Interviewer: The target is Disks large-like protein 1 from Trichoplax sp. H2.

Its sequence: GPLGSQYLDIVLLRGSSGLGFSIAGGTDNPHFDNDTSIYITKVIPGGAAEADGRLKVYDTIVAVDDQLMEDVAHQVCVDALKSAGSEVKLRVKR

The starting minibinder: QKLSKYEILFILLNRVIDKGEKALGSKLEKYKVKKIKGISGISFFEKIAKKLNLKIEDENFEEKIVEYLKENPEVFVILKSFITPLNQ

The two are predicted to dock like this:
């Protein structure tokens, strides 16, 4: 129903300091037992995520641009984030 | 509103990693990155705390874990392997 998971679309502008967050999780590297979600573990000072202000620790990444990030290996998400252009669209679940 | 136990553990893990990196710095370069299977990152962190008889409520929680990791850099490298920074 409408009171279920909260989804947020965040567009980050990658600068010389990068996207400015850390991740943990994935199918091969779960952060919590029985949970393959990819979690935001830190918003790094000085980076794009901090400048934008919407991303929070404990959010999970469900998409990077047009690529779904549910039930993927950790490196799949890392590669998607690194290969995205200067404008990176994140869909997160809170 | 109160933070959940898991949000608190995320904050503590992040603080421990930051302090451990400052304490060990370039000493970590000689340790091979090793990922382990069959345990989640938070469970691994909690296992370290249990080994040291620490609870997240303890005032010296972070200090004691960081001191352990300084004496056991191979454990710290494993702990770091669960997290990837996107800073470039």
């Amino acid at each position: 129903g409408p009171l279920g998971s909260q989804y947020l679309d965040i567009v980050l502008l990658r600068g010389s300091s990068g996207l400015g967050f850390s991740i943990a999780g994935g199918t091969d590297n779960p952060h919590f037992d029985n949970d393959t979600s990819i979690y935001i573990t830190k918003v790094i000072p000085g980076g794009a995520a901090e400048a934008d202000g919407r991303l929070k620790v404990y959010d999970t990444i469900v998409a990077v641009d047009d690529q779904l990030m549910e039930d993927v290996a950790h490196q799949v998400c890392v590669d998607a984030l690194k290969s995205a252009g200067s404008e990176v669209k994140l869909r997160v679940k809170r | 509103q109160k933070l959940s136990k898991y949000e608190i553990l995320f904050i503590l893990l992040n603080r421990v990693i930051d302090k451990g990196e400052k304490a060990l710095g370039s000493k970590l370069e000689k340790y091979k990155v090793k990922k382990i299977k069959g345990i989640s990152g938070i469970s691994f962190f909690e296992k370290i705390a249990k080994k040291l008889n620490l609870k997240i409520e303890d005032e010296n929680f972070e200090e004691k874990i960081v001191e352990y990791l300084k004496e056991n850099p191979e454990v710290f490298v494993i702990l770091k392997s669960f997290i990837t920074p996107l800073n470039q």

Designer: Every structure and outcome here is a computer prediction, not a laboratory measurement.

Interviewer: The first mutant has Y6F and F10R, in the binder's first helix. Both old residues touch the target's Phe32 and Tyr58, and Phe10 also meets His31, Tyr39 and Val57. What happens?

Designer: Predicted binding is reduced. Phe6 only grazes target Phe32, and Arg10 keeps just Phe32 and Tyr58. This largely aromatic patch probably suits a ring better than a flexible, charged chain, though either edit could be responsible. The starting design remains the current lead.

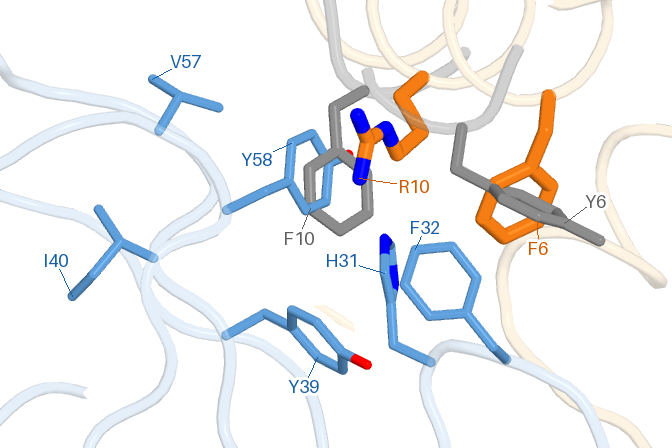
F10R and Y6F near target His31, Phe32, Tyr39 and Tyr58, with old side chains gray, new ones orange and target residues blue. These views use one predicted model apiece and draw its polar contacts as dashes; the description keeps to bonds found in a majority of the models.

Interviewer: What about F10Y with S43E? Binder Phe10 sits on that patch, and Ser43, in the third helix, hydrogen-bonds to target Asp33.

Designer: This mutant is expected to be a stronger binder and becomes the current lead. Tyr10 hydrogen-bonds to target His31 and lies against Thr41 and Tyr58, while Glu43 merely brushes Phe32. The binder's loop at 36 to 38 gains backbone hydrogen bonds to target Asp28 and Asn29. Adding a hydroxyl while keeping the ring may help, but so may the resettled loop.

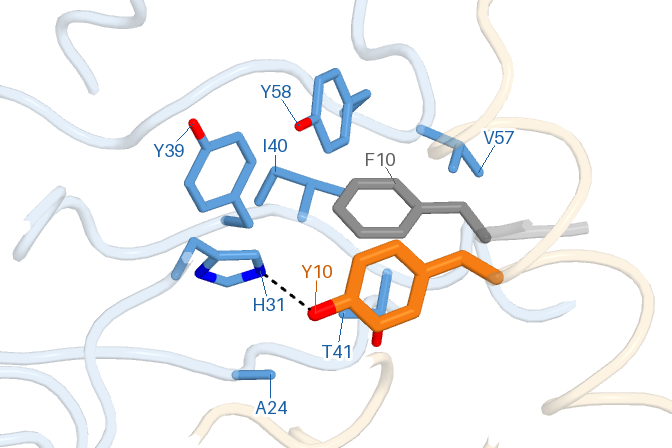
F10Y among target His31, Tyr39, Thr41 and Tyr58.

Interviewer: K32E and K37E reverse two loop charges. Binder Lys32 has no lasting contact, and Lys37 rests against target Asp28.

Designer: Predicted binding is essentially unchanged, so the current lead stays. Glu32 remains clear of the target, and Glu37 still touches Asp28 despite their like charges. Side-chain charge seems to matter little there.

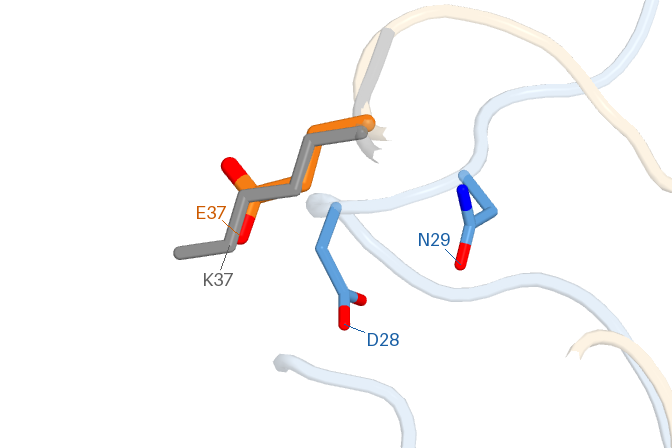
K37E beside target Asp28 and Asn29.

Interviewer: Consider Y10F, K27E, E43S and N53G. Binder Tyr10 bonds to target His31, Glu43 brushes Phe32, and Lys27 and Asn53 have no steady partners.

Designer: The combination is predicted to be damaging and is dropped. Phe10 and Ser43 recover their original contacts, but the bond from position 10 to target His31 goes, as do the loop bonds from binder Ile36 and Gly38. That supports keeping Tyr10 and Glu43 together, although the other two edits may contribute.

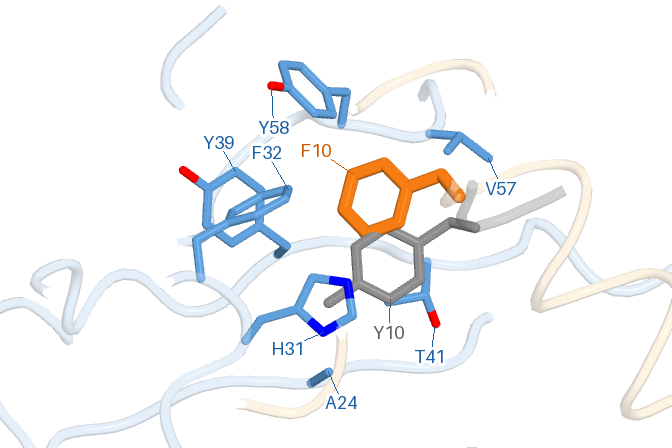
Y10F near target His31, Phe32, Tyr39 and Tyr58.

Interviewer: And Y6F with S40H? Binder Tyr6 touches target Phe32 and Tyr58. Ser40, in the loop, makes a backbone bond with target Pro30 and touches His31.

Designer: This is expected to be a much weaker binder, so neither edit stays. His40 keeps the backbone bond and adds target Asn29, and Phe6 adds His31, but binder Tyr10 loses its hydrogen bond to His31. Perhaps a bulkier residue at 40 disturbs that arrangement.

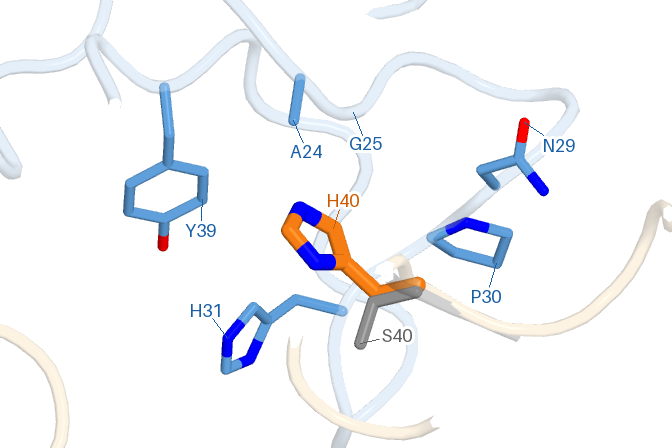
S40H beside target Asn29, Pro30 and His31.

Interviewer: Y6R replaces that same tyrosine, alongside I39V. The backbone of binder Ile39 bonds to target Asn29.

Designer: Predicted binding is sharply reduced, and the current lead holds. Arg6 forms a salt bridge with target Asp35 and hydrogen bonds with Tyr39 and Tyr58. However, binder positions 36, 38 and 39 lose their backbone bonds to the target. New polar contacts apparently cannot make up for a loosened loop.

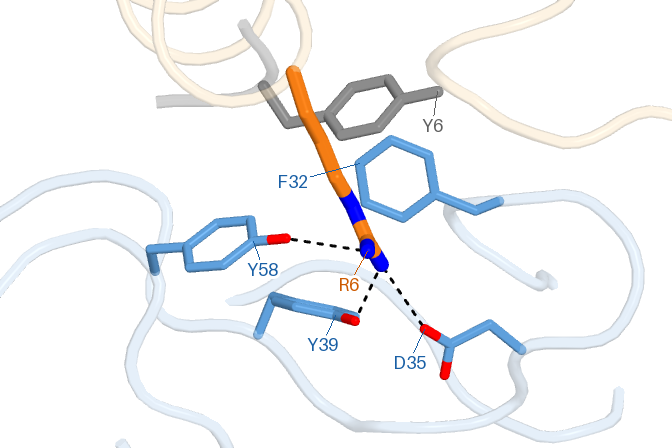
Y6R among target Phe32, Asp35, Tyr39 and Tyr58.

Interviewer: How do G38L and T84L fare? Binder Gly38 pairs its backbone with target Asp28. Thr84, in the binder's strand, pairs with target Ile23, hydrogen-bonds to His74 and touches Val78.

Designer: They are predicted to be severely damaging and are discarded. No reliable bound arrangement emerges, so the reasons are conjecture. Leucine lacks the hydroxyl that lets threonine bond to histidine, and it cannot adopt all of glycine's backbone shapes.

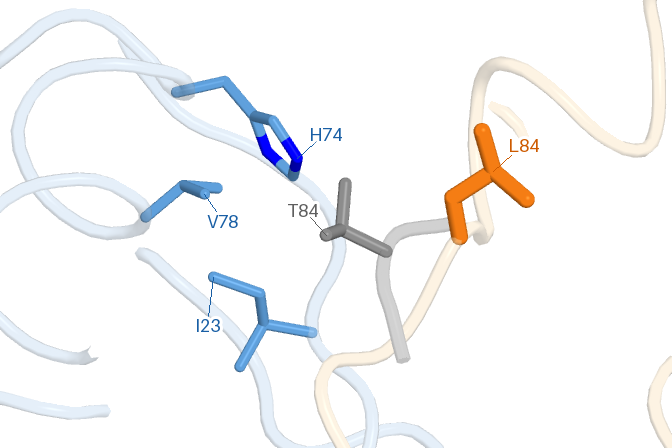
T84L laid onto the earlier design's pose, near target Ile23, His74 and Val78.

Interviewer: G38N and I39Y both alter the binder loop, where the old residues make backbone bonds to target Asp28 and Asn29, respectively.

Designer: Predicted binding is greatly reduced, and the mutant is set aside. Both bonds survive, though binder Lys37 leaves target Asp28 and Ser40 leaves His31. Those modest changes hardly explain such a drop. Larger side chains might strain the loop.

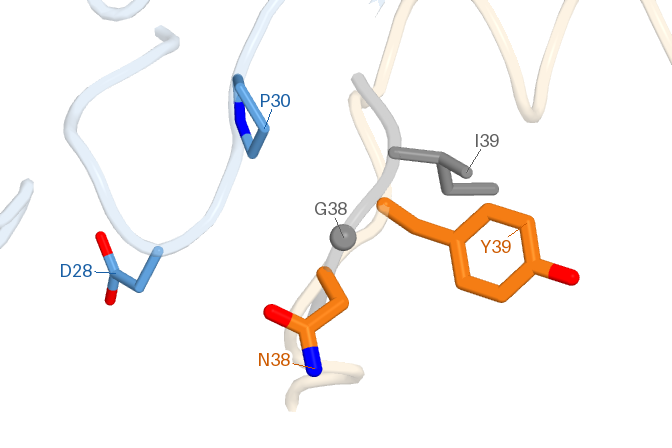
G38N and I39Y near target Asp28 and Pro30.

Interviewer: What of F82Q and Q88H? Binder Phe82, just before the strand, leans on target Asn29, and the terminal Gln88 bonds through its backbone to target Arg14.

Designer: A far weaker binder is expected, so the current lead stands. Gln82 only skims target Ile23, Ala24 and Asn29, and His88 lacks the Arg14 bond. Both ends of the strand may be less well held.

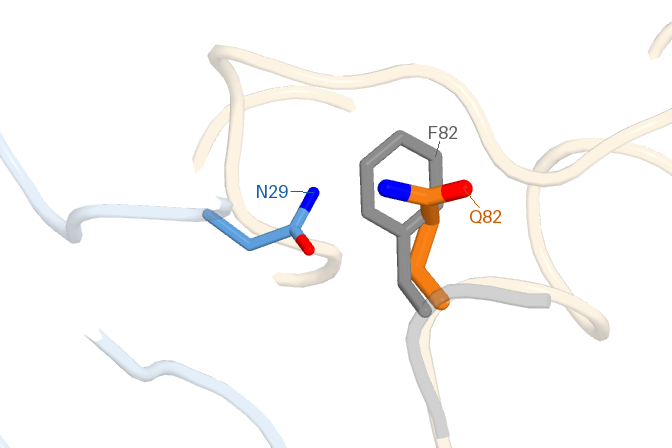
F82Q beside target Asn29.

Interviewer: Take Y6F, Y10R, D18E and E43R. The binder's tyrosines cover the aromatic patch, Asp18 forms a salt bridge with target Lys42, and Glu43 brushes Phe32.

Designer: The set is predicted to be highly damaging and is not kept. Glu18 preserves the bridge, and Arg43 adds one with target Asp33. But Phe6 loses target Tyr58, and Arg10 loses His31 and Thr41. As in the first mutant, this pair at 6 and 10 seems to seat the helix poorly.

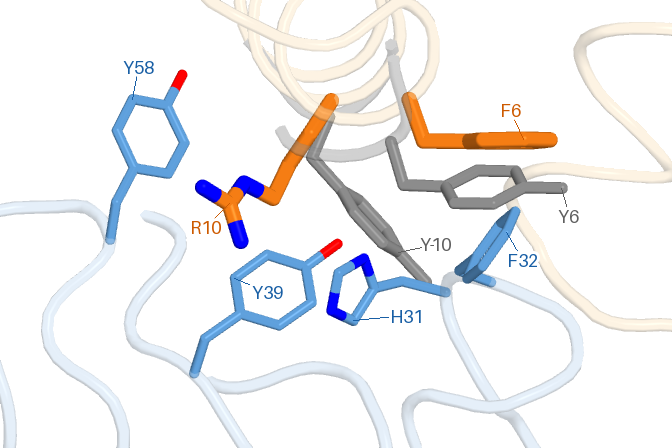
Y10R and Y6F, with the old binder laid onto the new pose, near target His31, Phe32, Tyr39 and Tyr58.

Interviewer: Now D18A, K37M, I42H and E43K. Binder Asp18 pairs with target Lys42, Lys37 touches Asp28, and Glu43 brushes Phe32. Binder Ile42 has no steady contact.

Designer: Predicted binding is heavily reduced, leaving the current lead in place. Met37 still touches target Asp28, His42 bonds to His31, and Lys43 bridges to Asp33, while Ala18 loses its partner. That loss could matter, as could a polar residue replacing isoleucine within the binder's fold.

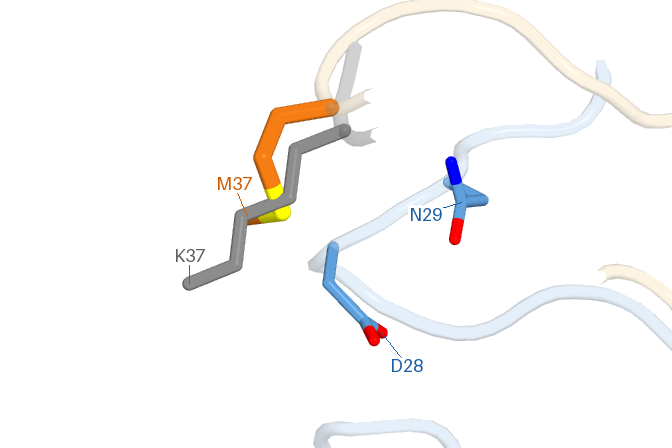
K37M beside target Asp28 and Asn29.

Interviewer: What do E7R, I42L, F82Y and L86K do? Binder Glu7 touches target Tyr58, Ile42 has no steady partner, and Phe82 meets Asn29. Leu86 makes backbone bonds with target Leu19, Gly20 and Phe21, its side chain lying against Phe21, Ile23, Leu81 and Lys82.

Designer: The mutant is expected to be a dramatically weaker binder, with no dependable placement on the target, and is dropped. I suspect L86K most, because burying a charge in a hydrophobic pocket is costly, but it is one of four edits.

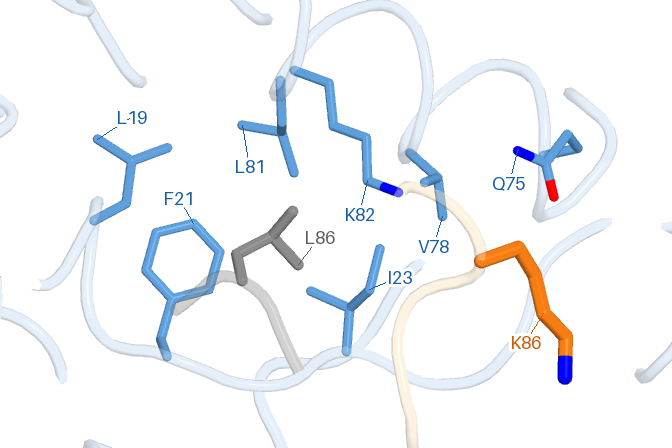
L86K laid onto the earlier design's pose, among target Leu19, Phe21, Ile23 and Leu81.

Interviewer: Y6R returns, with N87F. Binder Tyr6 touches target Phe32 and Tyr58, and Asn87, in the tail, lightly meets Ser17, Gly18 and Ile44.

Designer: These edits are predicted to be very damaging, and neither is carried forward. Arg6 keeps both neighbours and bonds to target Tyr58, and Phe87 settles against Ile44. The backbone bond with target Leu19 moves from binder Leu86 to Gln88, suggesting a shifted tail. Losing the ring at 6 may also hurt.

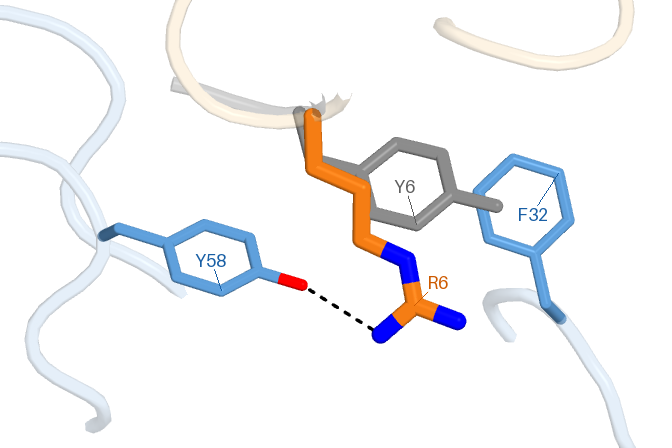
Y6R beside target Phe32 and Tyr58.

Interviewer: And I39E with N87K? Binder Ile39 has its backbone bond to target Asn29, and Asn87 has those light contacts.

Designer: Predicted binding is reduced, so the current lead remains. Glu39 keeps the bond, and Lys87 reaches target Ile44. The Leu19 bond again moves to binder Gln88, so larger residues at 87 may displace the tail. Binder Lys37 also leaves target Asp28.

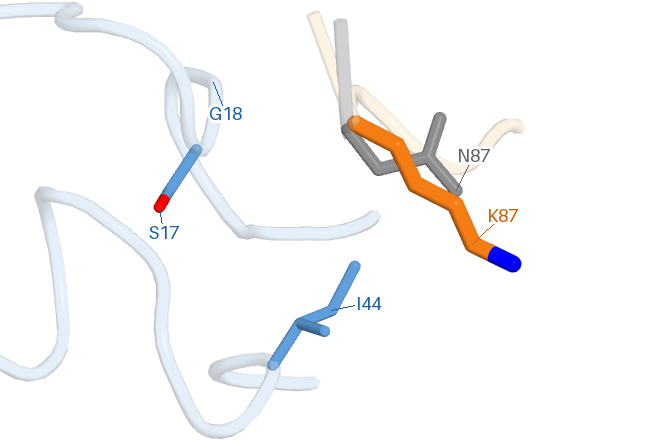
N87K near target Ser17, Gly18 and Ile44.

Interviewer: L3K, I11A, F45L and K55D change binder residues with no steady target contact. The first two are in the first helix, Phe45 is in the third, and Lys55 is in a loop.

Designer: Predicted binding is improved, and all four enter the current lead. Only Lys3 reaches the target, at Tyr58. Binder Tyr6 gains target His31 and Tyr39, while Tyr10 releases Tyr58. The helix may sit more favorably, though no single edit can take the credit.

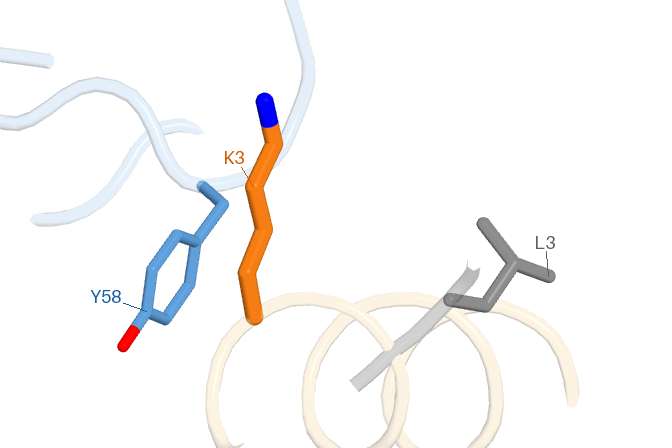
L3K beside target Tyr58, with the old binder laid onto the new pose.

Interviewer: How about N14D, S40K, F44Q and Q88I? Binder Asn14 bonds to the backbone of target Thr41 and touches Lys42. Ser40 holds Pro30 and His31, Gln88 bonds to Arg14, and Phe44 has no steady contact.

Designer: This is expected to be a much weaker binder, and it is not adopted. Asp14 trades its hydrogen bond for a salt bridge with target Lys42, and Ile88 takes over the Leu19 bond from binder Leu86. Lys40 loses its backbone bond, as do binder Ile36 and Ile39. Loosening that loop is a plausible cause.

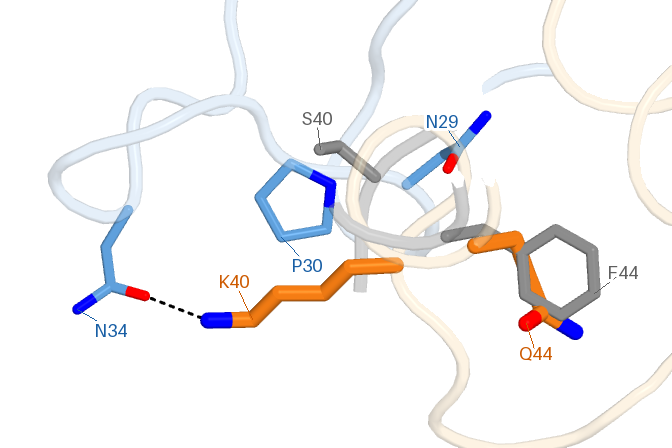
S40K and F44Q near target Asn29, Pro30 and Asn34, with the old binder laid onto the new pose.

Interviewer: L9M and L69F lie in the binder's first and fourth helices. Neither leucine steadily touches the target.

Designer: The pair is predicted to be advantageous and joins the current lead. Neither new residue makes a steady target contact, so the interface does not explain the gain. Better packing within the binder is one possibility.

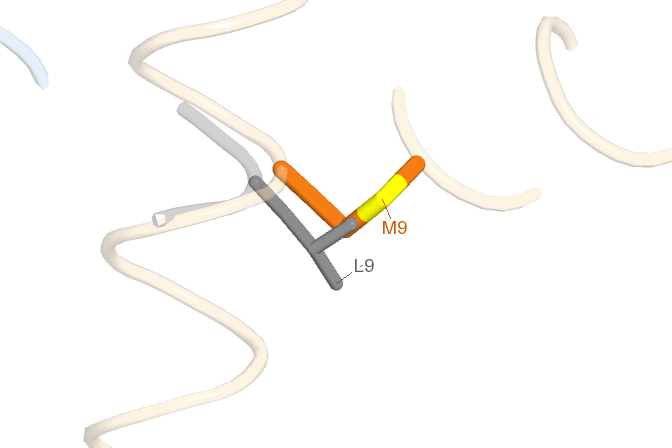
L9M, with no target residue close enough to be drawn.

Interviewer: What about Y10M with E46K? Binder Tyr10 touches target Ala24, His31 and Thr41 and hydrogen-bonds to His31. Glu46, in the third helix, grazes Phe32.

Designer: Predicted binding is reduced, and both edits are left out. Lys46 still grazes target Phe32, but Met10 keeps only Thr41. Losing the ring and its hydroxyl is the likelier cause.

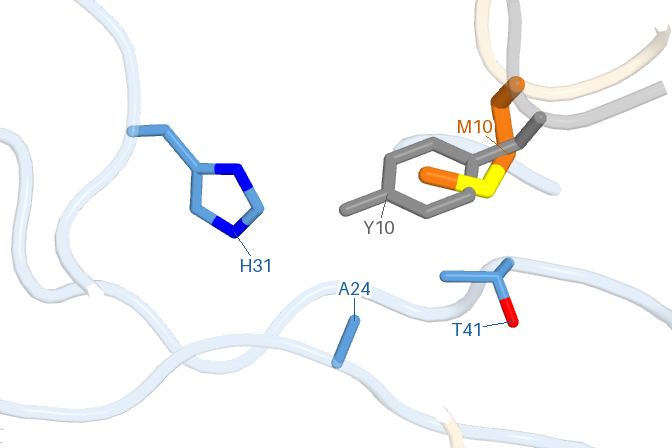
Y10M near target Ala24, His31 and Thr41.

Interviewer: Which design is best overall?

Designer: The current lead, which carries L3K, L9M, F10Y, I11A, S43E, F45L, K55D and L69F. It is expected to be a far stronger binder than the start, and its interface is predicted with confidence.

Its sequence: QKKSKYEIMYALLNRVIDKGEKALGSKLEKYKVKKIKGISGIEFLEKIAKKLNLDIEDENFEEKIVEYFKENPEVFVILKSFITPLNQ

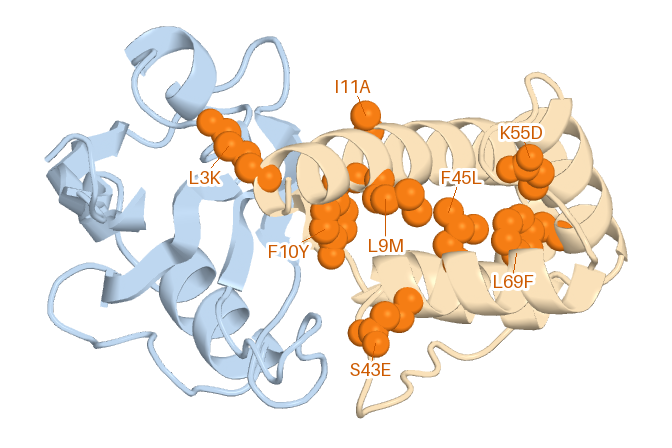
The whole final complex, with the target pale blue, the binder pale orange and side chains that differ from the start as orange spheres.

Interviewer: What does this target want from a binder?

Designer: The predictions favor three features, though every mutant combines edits, so individual roles are inferred. One is a strand paired with the target's backbone from Leu19 to Ile23. It carries threonine at binder position 84 to bond with target His74, and hydrophobic leucine at 86 for the pocket of Phe21, Ile23 and Leu81. Phe82 and Gln88 flank it.

Another is a helix with tyrosines at 6 and 10 over the target's His31, Tyr39, Thr41 and Tyr58, with Tyr10 hydrogen-bonded to His31. Binder Lys3 and Asn14 extend that face.

The third is a loop at 36 to 40 whose backbone bonds to target Asp28, Asn29 and Pro30. Small residues are favored at 38 and 40, and isoleucine at 39, while charge at 37 appears to matter little.

The predictions argue against replacing either tyrosine, putting a charge at 86, or adding bulk at 38, 40 or 87. They also disfavor chasing salt bridges at the expense of ring contacts and backbone hydrogen bonds.